QueE is a bacterial 7-carboxy-7-deazaguanine synthase. The site considered here is a largely helical surface on which a leucine and a tryptophan lie among many charged side chains.

The target sequence is: MPIEQVDKRVSIVMDIKTPASKESDKNRFENIAFLKPSDQVKFVICDEKDYLWSKAKLDQYDLCTKVDEILFSPSFEEIEPAQLAEWILRDKLKIRMQMQLHKQIWGSVAGK

The binder is a nanobody (VHH) with the starting sequence: EVQLVESGGGLVQAGGSLRLSCVASGIISEDSAYAWYRQPPGNERDWVATISTRSPYYADSVKGRFTVSRDNAKNTLYLQMNSLEPEDTATYYCWDLFNDIWGQGTLVTVSS

Structure prediction before any mutation:
């Protein structure tokens, strides 16, 4: 959905699709121009290439100056949360790591 | 479409230096990001360095010894490798992160 059609009083979460999702070509990067500080940008990281790609997108669009909160979330069963945390610390990124606790404990349970 | 060609590899004694080049057949996008990976003999590819529009990043194993840079006017990426050690022996690849294009690699051999 184009962000410019959303009421500006509503905080949104923009999901940026990484290459491992096989949907990175469906990102609407033009929507970045409409982000507000109260909005969030989220990347789900499946592997090292995703991490490097996402980090480069932070630089390309200067996302840390456009929104107060940027989230990297480790993809369940594809990357260890500890591995992602180590990369973030090594690179001193000013982003937050978000865990999907439900998926970390129970995995992808059909019908839930 | 961009094609990437690495060059500058060769044999060098430990303690020596090499500069690798990665030339794009198309225009290197100022908005794209590029990385260097290396594959030691018999091992998986390891990330070495990334350069975006704003910031270079380095793996801990090369930090302080290697420098990545780009010259957009010449459509060329560089990897300056100093204080080379035998464990730096590998085939070095450049990679366009946003377009998922890899070069064919250039071999670096560091003798003791």
């Amino acid at each position: 959905m184009p962000i410019e059609q959303v009421d500006k009083r509503v905080s949104i979460v923009m999901d940026i699709k990484t290459p491992a999702s096989k949907e990175s070509d469906k990102n609407r990067f033009e929507n970045i121009a409409f982000l507000k500080p109260s909005d969030q940008v989220k990347f789900v990281i499946c592997d090292e290439k995703d991490y490097l790609w996402s980090k480069a997108k932070l630089d390309q669009y200067d996302l840390c100056t456009k929104v107060d909160e940027i989230l990297f979330s480790p993809s369940f069963e594809e990357i260890e949360p500890a591995q992602l945390a180590e990369w973030i610390l090594r690179d001193k990124l000013k982003i937050r790591m978000q865990m999907q606790l439900h998926k970390q404990i129970w995995g992808s349970v059909a019908g839930k | 479409e961009v094609q990437l060609v690495e060059s500058g590899g060769g044999l060098v004694q430990a303690g020596g230096s090499l500069r690798l080049s990665c030339v794009a057949s198309g225009i290197i996008s100022e908005d794209s990001a590029y990385a260097w990976y290396r594959q030691p003999p018999g091992n998986e590819r390891d990330w070495v360095a990334t350069i975006s529009t704003r910031s270079p990043y380095y793996a801990d194993s090369v930090k302080g010894r290697f420098t990545v840079s780009r010259d957009n006017a010449k459509n060329t990426l560089y990897l300056q490798m100093n204080s080379l050690e035998p464990e730096d022996t590998a085939t070095y690849y450049c990679w366009d992160l946003f377009n998922d294009i890899w070069g064919q690699g250039t071999l670096v051999t560091v003798s003791s």

Residues are numbered sequentially along each chain, without an antibody numbering scheme. The site spans target Glu48 to Asp62, together with Arg90 and Asp91, and the binder meets it mainly through CDR2, CDR3 and the adjoining framework. All structures and binding outcomes are computed predictions, and none has been tested by experiment. Each mutant is made from the running best, initially the starting design, and compared with it; substitutions are carried forward only where stated.

## Mutant 1: position 98

The substitution is phenylalanine 98 to glutamate, in CDR3, where the ring rests against target Trp53, Ala56, Lys57 and Gln60. Under this substitution, predicted binding is far worse. No reliable binding geometry emerges, probably because a charged carboxylate cannot replace a broad nonpolar ring on this patch.

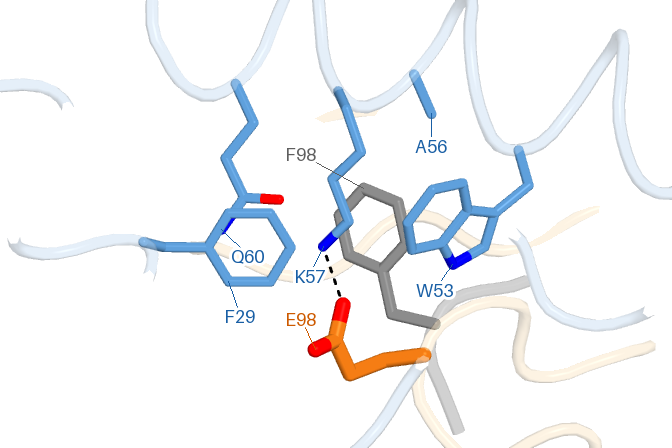
Phenylalanine 98 (gray) to glutamate (orange), with target residues including Trp53, Ala56, Lys57 and Gln60 in blue. Each close-up shows one of several predicted models, with close polar atoms joined by dashes; some don't hold up in repeat predictions, and the text doesn't count them.

## Mutant 2: positions 53 and 57

Two CDR2 substitutions are combined, threonine 53 to lysine and tyrosine 57 to threonine. Thr53 only grazes target Asp59 and Gln60, while Tyr57 lies against target Lys55. The modelled interaction benefits, and both substitutions are carried forward. Lys53 now lies along target Asp59 and Gln60, Thr57 adds a hydrogen bond to its contact with target Lys55, and binder Ser52 reaches target Ala56. Either substitution could explain the gain.

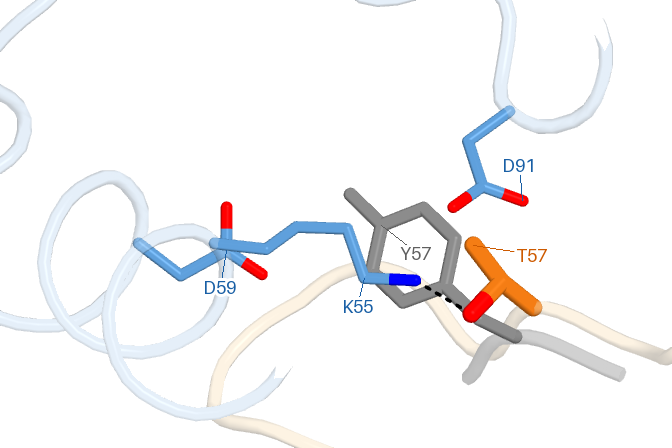
Tyrosine 57 to threonine, with target Lys55, Asp59 and Asp91.

## Mutant 3: positions 53 and 100

Lysine 53 to serine is paired with aspartate 100 to asparagine in CDR3. The lysine contacts target Asp59 and Gln60, and the aspartate forms a salt bridge with target Lys49. In this variant, interaction is expected to be strongly disfavoured. The binder cannot be placed with confidence, and the two effects cannot be separated.

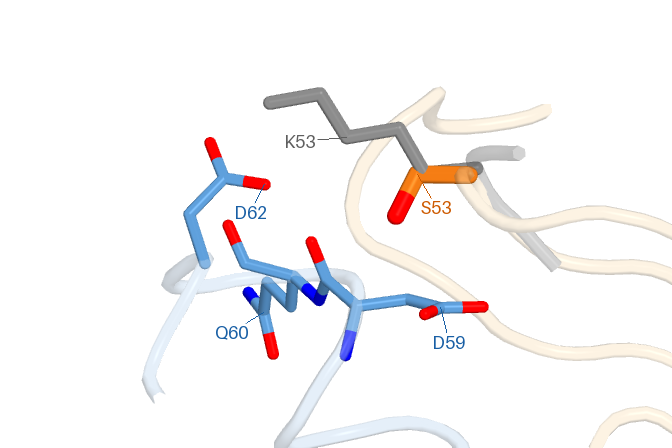
Lysine 53 to serine, overlaid on the earlier pose, with target Asp59, Gln60 and Asp62.

## Mutant 4: positions 52 and 57

The substitutions are serine 52 to alanine and threonine 57 to serine, both in CDR2. Ser52 touches target Ala56 and hydrogen-bonds to target Asp59; Thr57 touches and hydrogen-bonds to target Lys55. This binder is predicted to bind about as strongly as the running best. Ala52 keeps only the packing and Ser57 only the hydrogen bond. New contacts from binder Asp31 and Arg54 may offset these losses.

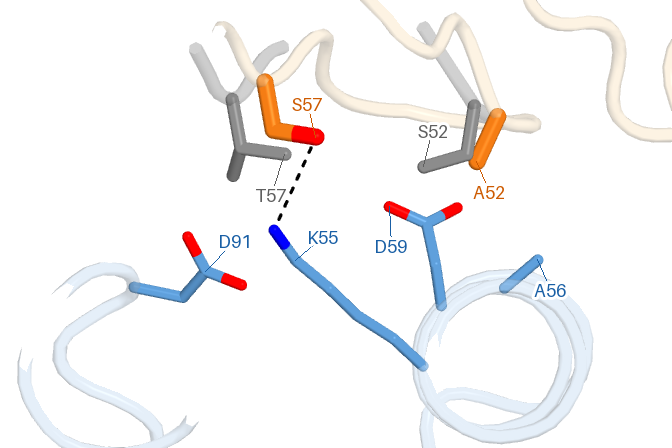
Serine 52 to alanine and threonine 57 to serine, with target Lys55, Ala56 and Asp59.

## Mutant 5: positions 54 and 97

Arginine 54 to lysine, in CDR2, accompanies leucine 97 to tyrosine, in CDR3. The arginine forms a salt bridge with target Asp62, and the leucine meets target Leu52. The modelled grip loosens greatly, leaving no dependable pose. Since lysine preserves the charge, crowding by the bulky tyrosine seems the likelier cause.

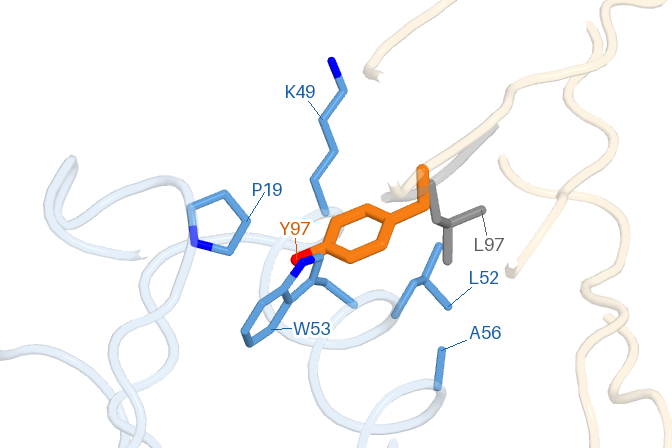
Leucine 97 to tyrosine, overlaid on the earlier pose, with target Lys49, Leu52 and Trp53.

## Mutant 6: positions 33 and 57

This mutant combines alanine 33 to valine, in CDR1, with threonine 57 to lysine. Ala33 brushes target Ala56, and Thr57 hydrogen-bonds to target Lys55. Once both are changed, the binder is expected to grip far more loosely than the running best. No convincing complex forms; valine may crowd the interface, or the new lysine may repel target Lys55.

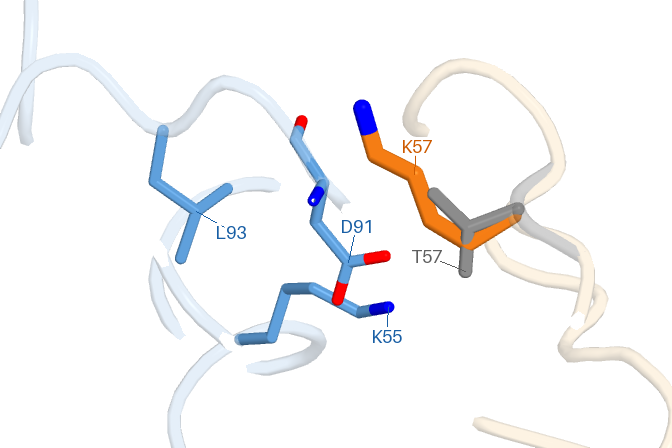
Threonine 57 to lysine, overlaid on the earlier pose, with target Lys55, Asp91 and Leu93.

## Mutant 7: positions 57 and 98

Threonine 57 to asparagine and phenylalanine 98 to methionine replace, respectively, the partner of target Lys55 and the ring beside target Trp53. Under these substitutions, computed binding is far worse, with no trustworthy placement. Loss of the ring would agree with mutant 1, although the asparagine may contribute.

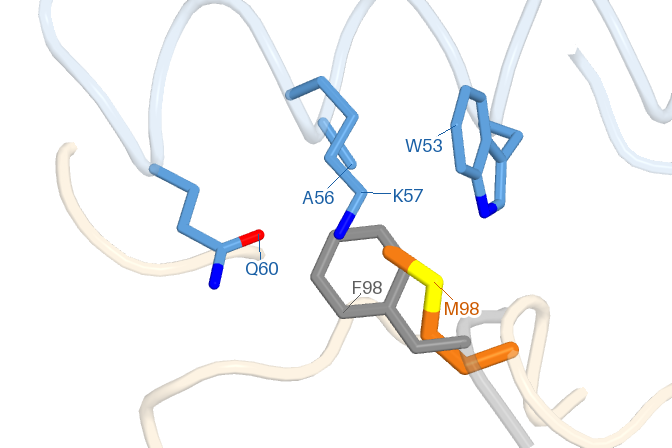
Phenylalanine 98 to methionine, with target Trp53, Ala56, Lys57 and Gln60.

## Mutant 8: positions 31 and 55

Aspartate 31 to asparagine, in CDR1, is joined by serine 55 to lysine, in CDR2. The original residues lightly touch target Gln60 and Asp59, respectively. The predicted interaction is essentially unaffected. Asn31 stays peripheral, and the new lysine hydrogen-bonds to target Asp59 through its backbone, suggesting that its charge adds little.

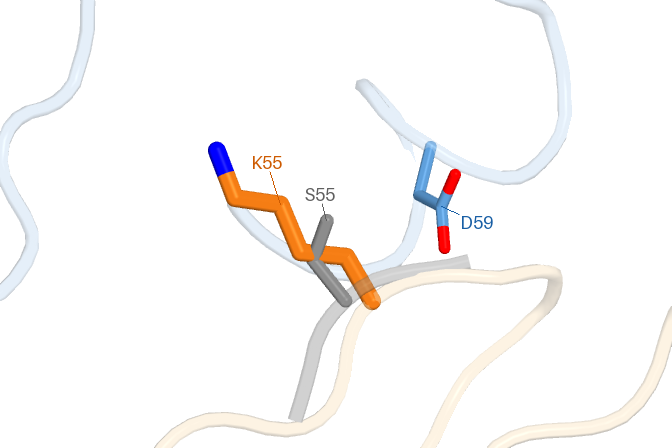
Serine 55 to lysine, with target Asp59.

## Mutant 9: positions 34 and 56

Tyrosine 34 to phenylalanine, in CDR1, and proline 56 to isoleucine, in CDR2, alter residues without persistent target contacts. In this variant, interaction is predicted to be favoured, and both substitutions enter the running best. Neither new residue steadily touches the target, but binder Arg54 and Ser55 gain hydrogen bonds to target Asp59, and Arg54 settles against target Asp62. Binder Thr57 loses its packing with target Lys55. The benefit appears indirect, perhaps through loop shape, and cannot be assigned to either substitution.

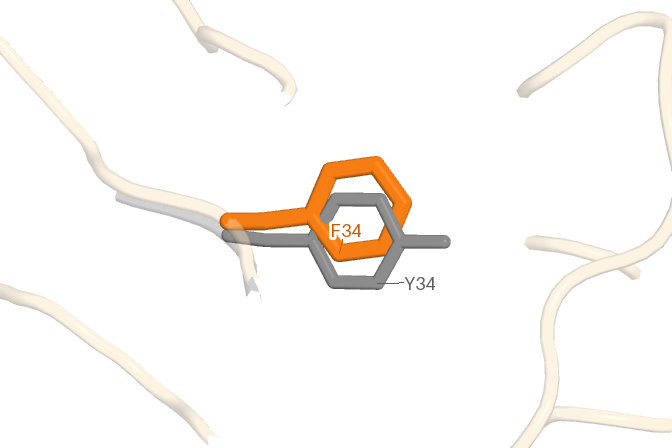
Tyrosine 34 to phenylalanine, with no target residue near enough to draw.

## Mutant 10: positions 52 and 54

Serine 52 to aspartate is combined with arginine 54 to leucine. Both original residues hydrogen-bond to target Asp59, and the arginine forms salt bridges with target Asp59 and Asp62. The predicted grip loosens sharply, and no clear pose remains. Adding a negative charge beside these carboxylates while removing a positive one plausibly causes repulsion.

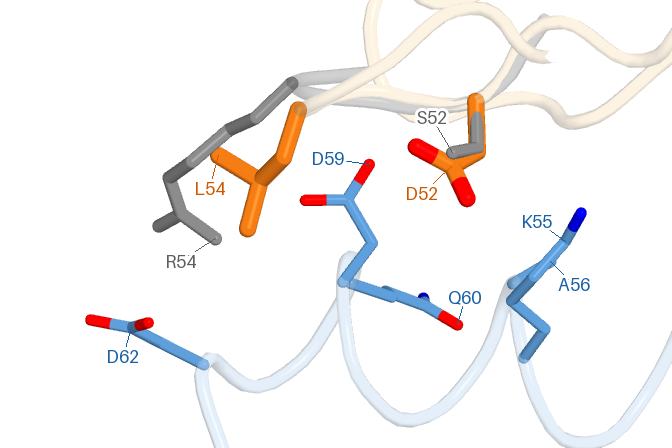
Serine 52 to aspartate and arginine 54 to leucine, overlaid on the earlier pose, with target Ala56, Asp59 and Asp62.

## Mutant 11: positions 31 and 54

Aspartate 31 to glutamine and arginine 54 to lysine affect a glancing contact with target Gln60 and the bridges to target Asp59 and Asp62. Once they are made, the binder is expected to grip about as tightly as the running best. Gln31 remains marginal. Lys54 retains a backbone hydrogen bond to target Asp59 and the bridge to target Asp62, which apparently suffice.

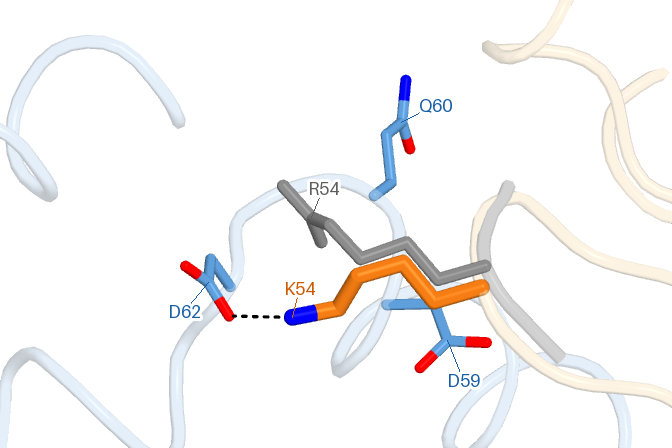
Arginine 54 to lysine, with target Asp59, Gln60 and Asp62.

## Mutant 12: position 52

Serine 52 to lysine replaces the small residue lying against target Ala56 and Asp59. Under this substitution, modelled binding is far worse. The binder finds no credible placement despite a charge complementary to the aspartate, which suggests that there is no room for a long side chain.

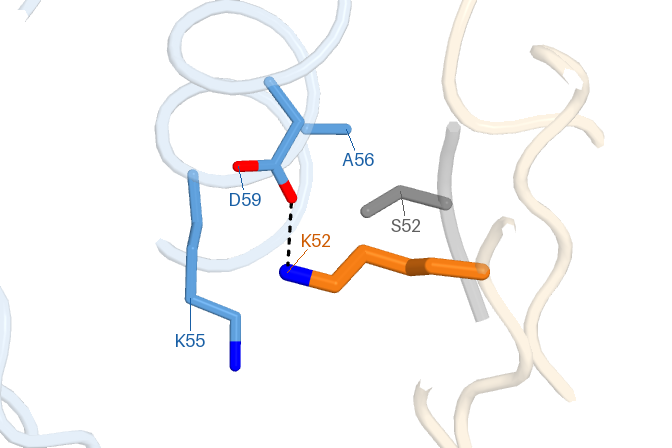
Serine 52 to lysine, with target Lys55, Ala56 and Asp59.

## Mutant 13: position 95

Tryptophan 95 to glutamine changes a CDR3 residue that leans on target Lys49 and Leu52. The computed interaction suffers. Gln95 makes no lasting contact, and the binder's framework Tyr37 loses both its hydrogen bond to target Glu48 and its contact with target Leu52. The indole probably supports this neighbouring region as well as covering the target itself.

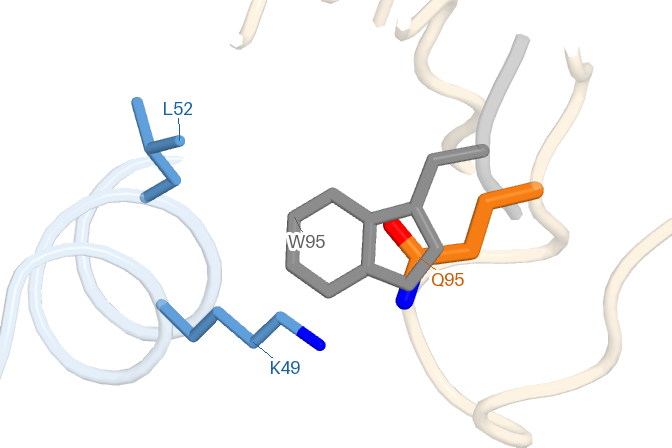
Tryptophan 95 to glutamine, with target Lys49 and Leu52.

## Mutant 14: positions 54 and 57

Arginine 54 to leucine is paired with threonine 57 to phenylalanine. The arginine bridges target Asp59 and Asp62, and the threonine hydrogen-bonds to target Lys55. In this variant, interaction is expected to be largely unaffected. Leu54 keeps its packing and backbone hydrogen bond with target Asp59, Phe57 covers target Lys55, Asp91 and Leu93, and binder Asp60 reaches target Arg90. Added packing may compensate for the lost polar contacts. The tolerance of leucine here also casts suspicion on Asp52 in mutant 10.

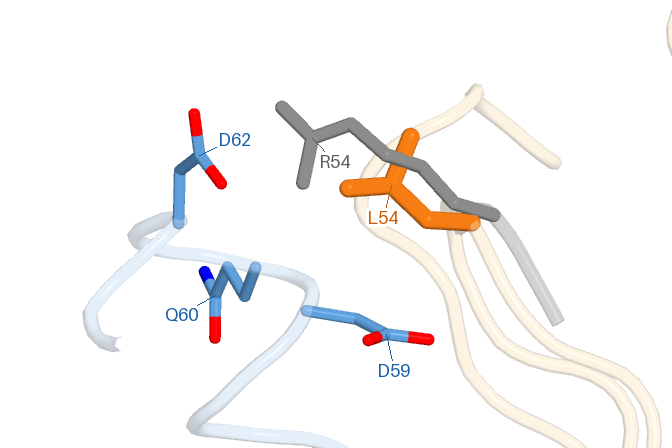
Arginine 54 to leucine, with target Asp59, Gln60 and Asp62.

## Mutant 15: positions 55 and 98

Serine 55 to asparagine accompanies phenylalanine 98 to tyrosine. The serine hydrogen-bonds to target Asp59, and the ring contacts target Trp53, Ala56, Lys57 and Gln60. This binder is predicted to bind more weakly than the running best. Tyr98 keeps those contacts and adds hydrogen bonds to target Gln60 and the backbone of target Ala56, while Asn55 packs against target Asp59 in place of binder Arg54. The contacts do not readily explain the decline, though burying a hydroxyl may be costly.

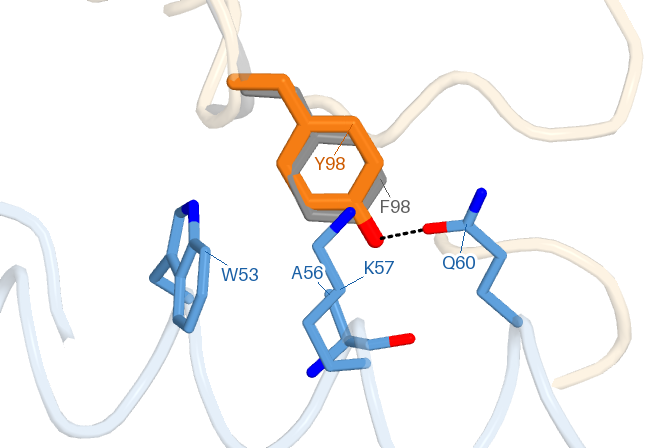
Phenylalanine 98 to tyrosine, with target Trp53, Ala56, Lys57 and Gln60.

## Mutant 16: position 99

Asparagine 99 to glutamate alters a CDR3 residue with no sustained target contact. The modelled grip neither tightens nor loosens appreciably. Glu99 also stays clear of the target, which probably explains why its charge is tolerated.

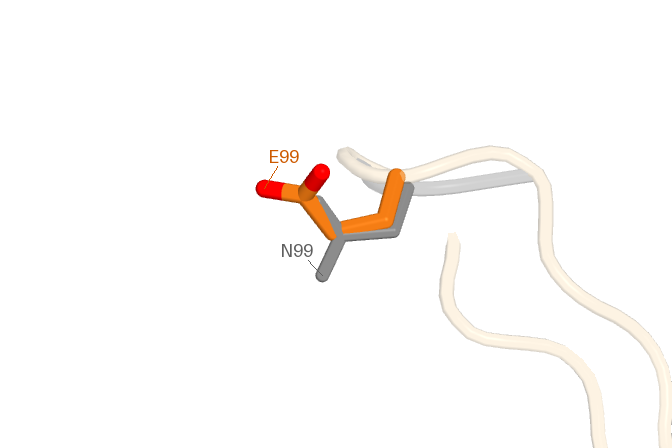
Asparagine 99 to glutamate, with no target residue near enough to draw.

## Mutant 17: position 100

Aspartate 100 to tyrosine replaces the salt-bridge partner of target Lys49. Once it is made, the binder is expected to grip about as tightly as the running best. Tyr100 lies against target Pro19 and Lys49, and binder Trp102 also meets that lysine, while binder Ser55 loses a hydrogen bond to target Asp59. Packing seems able to stand in for the charge pair.

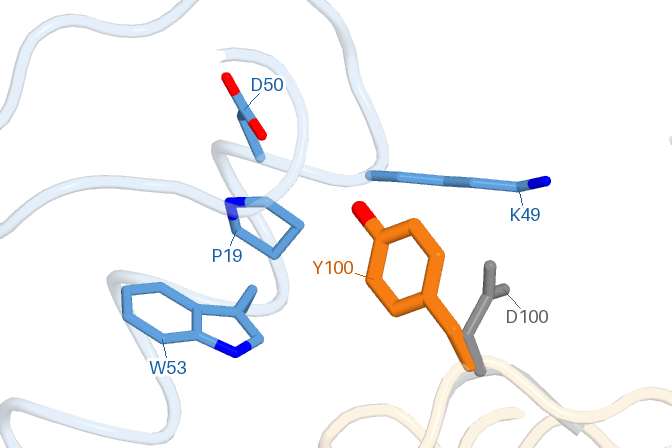
Aspartate 100 to tyrosine, with target Pro19, Lys49, Asp50 and Trp53.

## Mutant 18: position 54

Arginine 54 to lysine is now made alone, at the residue bridging target Asp59 and Asp62. Under this substitution, predicted binding is about the same. Lys54 still contacts target Asp59 but forms a salt bridge only with target Asp62. This tolerance points to Tyr97 as the problem in mutant 5, although the background differs.

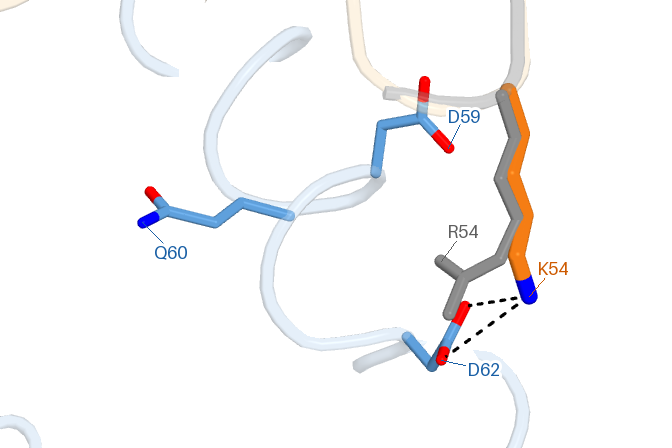
Arginine 54 to lysine, beside target Asp59, Gln60 and Asp62.

## Mutant 19: position 97

Leucine 97 to isoleucine reshapes the side chain touching target Leu52. The predicted interaction benefits, and the substitution is kept. Ile97 reaches target Trp53 as well as Leu52, although binder Arg54 loses its salt bridge with target Asp59. Branching nearer the backbone probably fits this hydrophobic patch better without adding bulk.

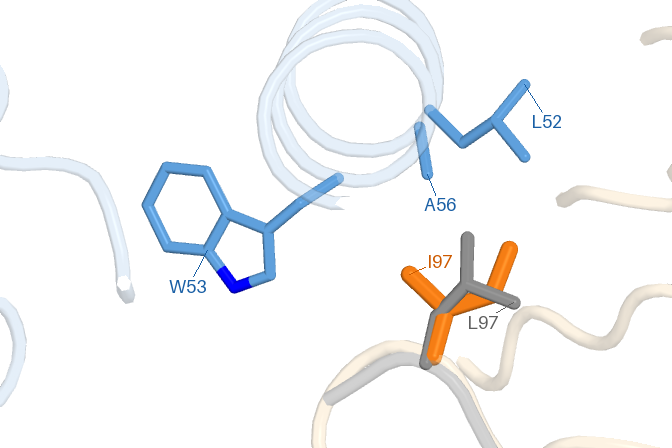
Leucine 97 to isoleucine, with target Leu52, Trp53 and Ala56.

## The resulting design

The best design overall is mutant 19, which differs from the start by Phe34, Lys53, Ile56, Thr57 and Ile97. Its interface is confidently modelled, and its predicted binding is far better than that of the starting design.

Its sequence is: EVQLVESGGGLVQAGGSLRLSCVASGIISEDSAFAWYRQPPGNERDWVATISKRSITYADSVKGRFTVSRDNAKNTLYLQMNSLEPEDTATYYCWDIFNDIWGQGTLVTVSS

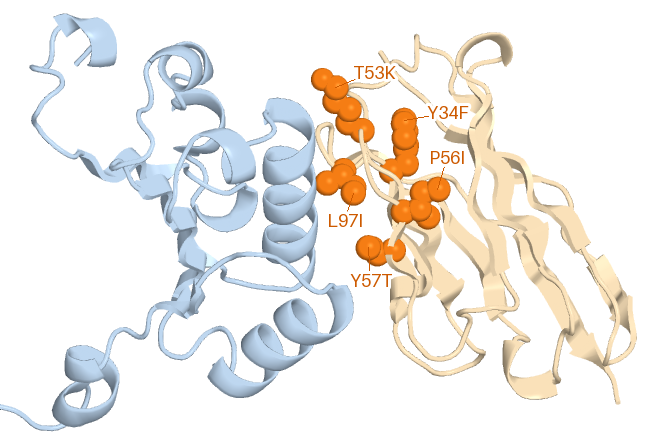
The final complex, with the target pale blue, the binder pale orange and the side chains that differ from the start as orange spheres.

The predictions favour a hydrophobic CDR3 surface over target Leu52, Trp53 and Ala56: tryptophan at 95, isoleucine at 97 and phenylalanine at 98. The binder's framework Tyr37 and Trp47 extend this surface towards target Glu48 and Arg90, while either aspartate or tyrosine at 100 can engage target Lys49.

In CDR2, they favour hydrogen bonds around target Asp59, several involving backbone atoms, and a small, neutral residue at 52. Binder Lys53 with Thr57, and Phe34 with Ile56, are supported only as pairs. Position 54 accepts arginine or lysine, and leucine alongside Phe57, while the peripheral positions 31 and 99 tolerate the polar substitutions tried.

The predictions argue against a long or charged residue at 52 and against losing the aromatic ring at 95 or 98. Less certainly, because each came with another substitution, they also discourage tyrosine at 97 or 98, valine at 33, serine at 53, asparagine at 55 or 100, and lysine or asparagine at 57.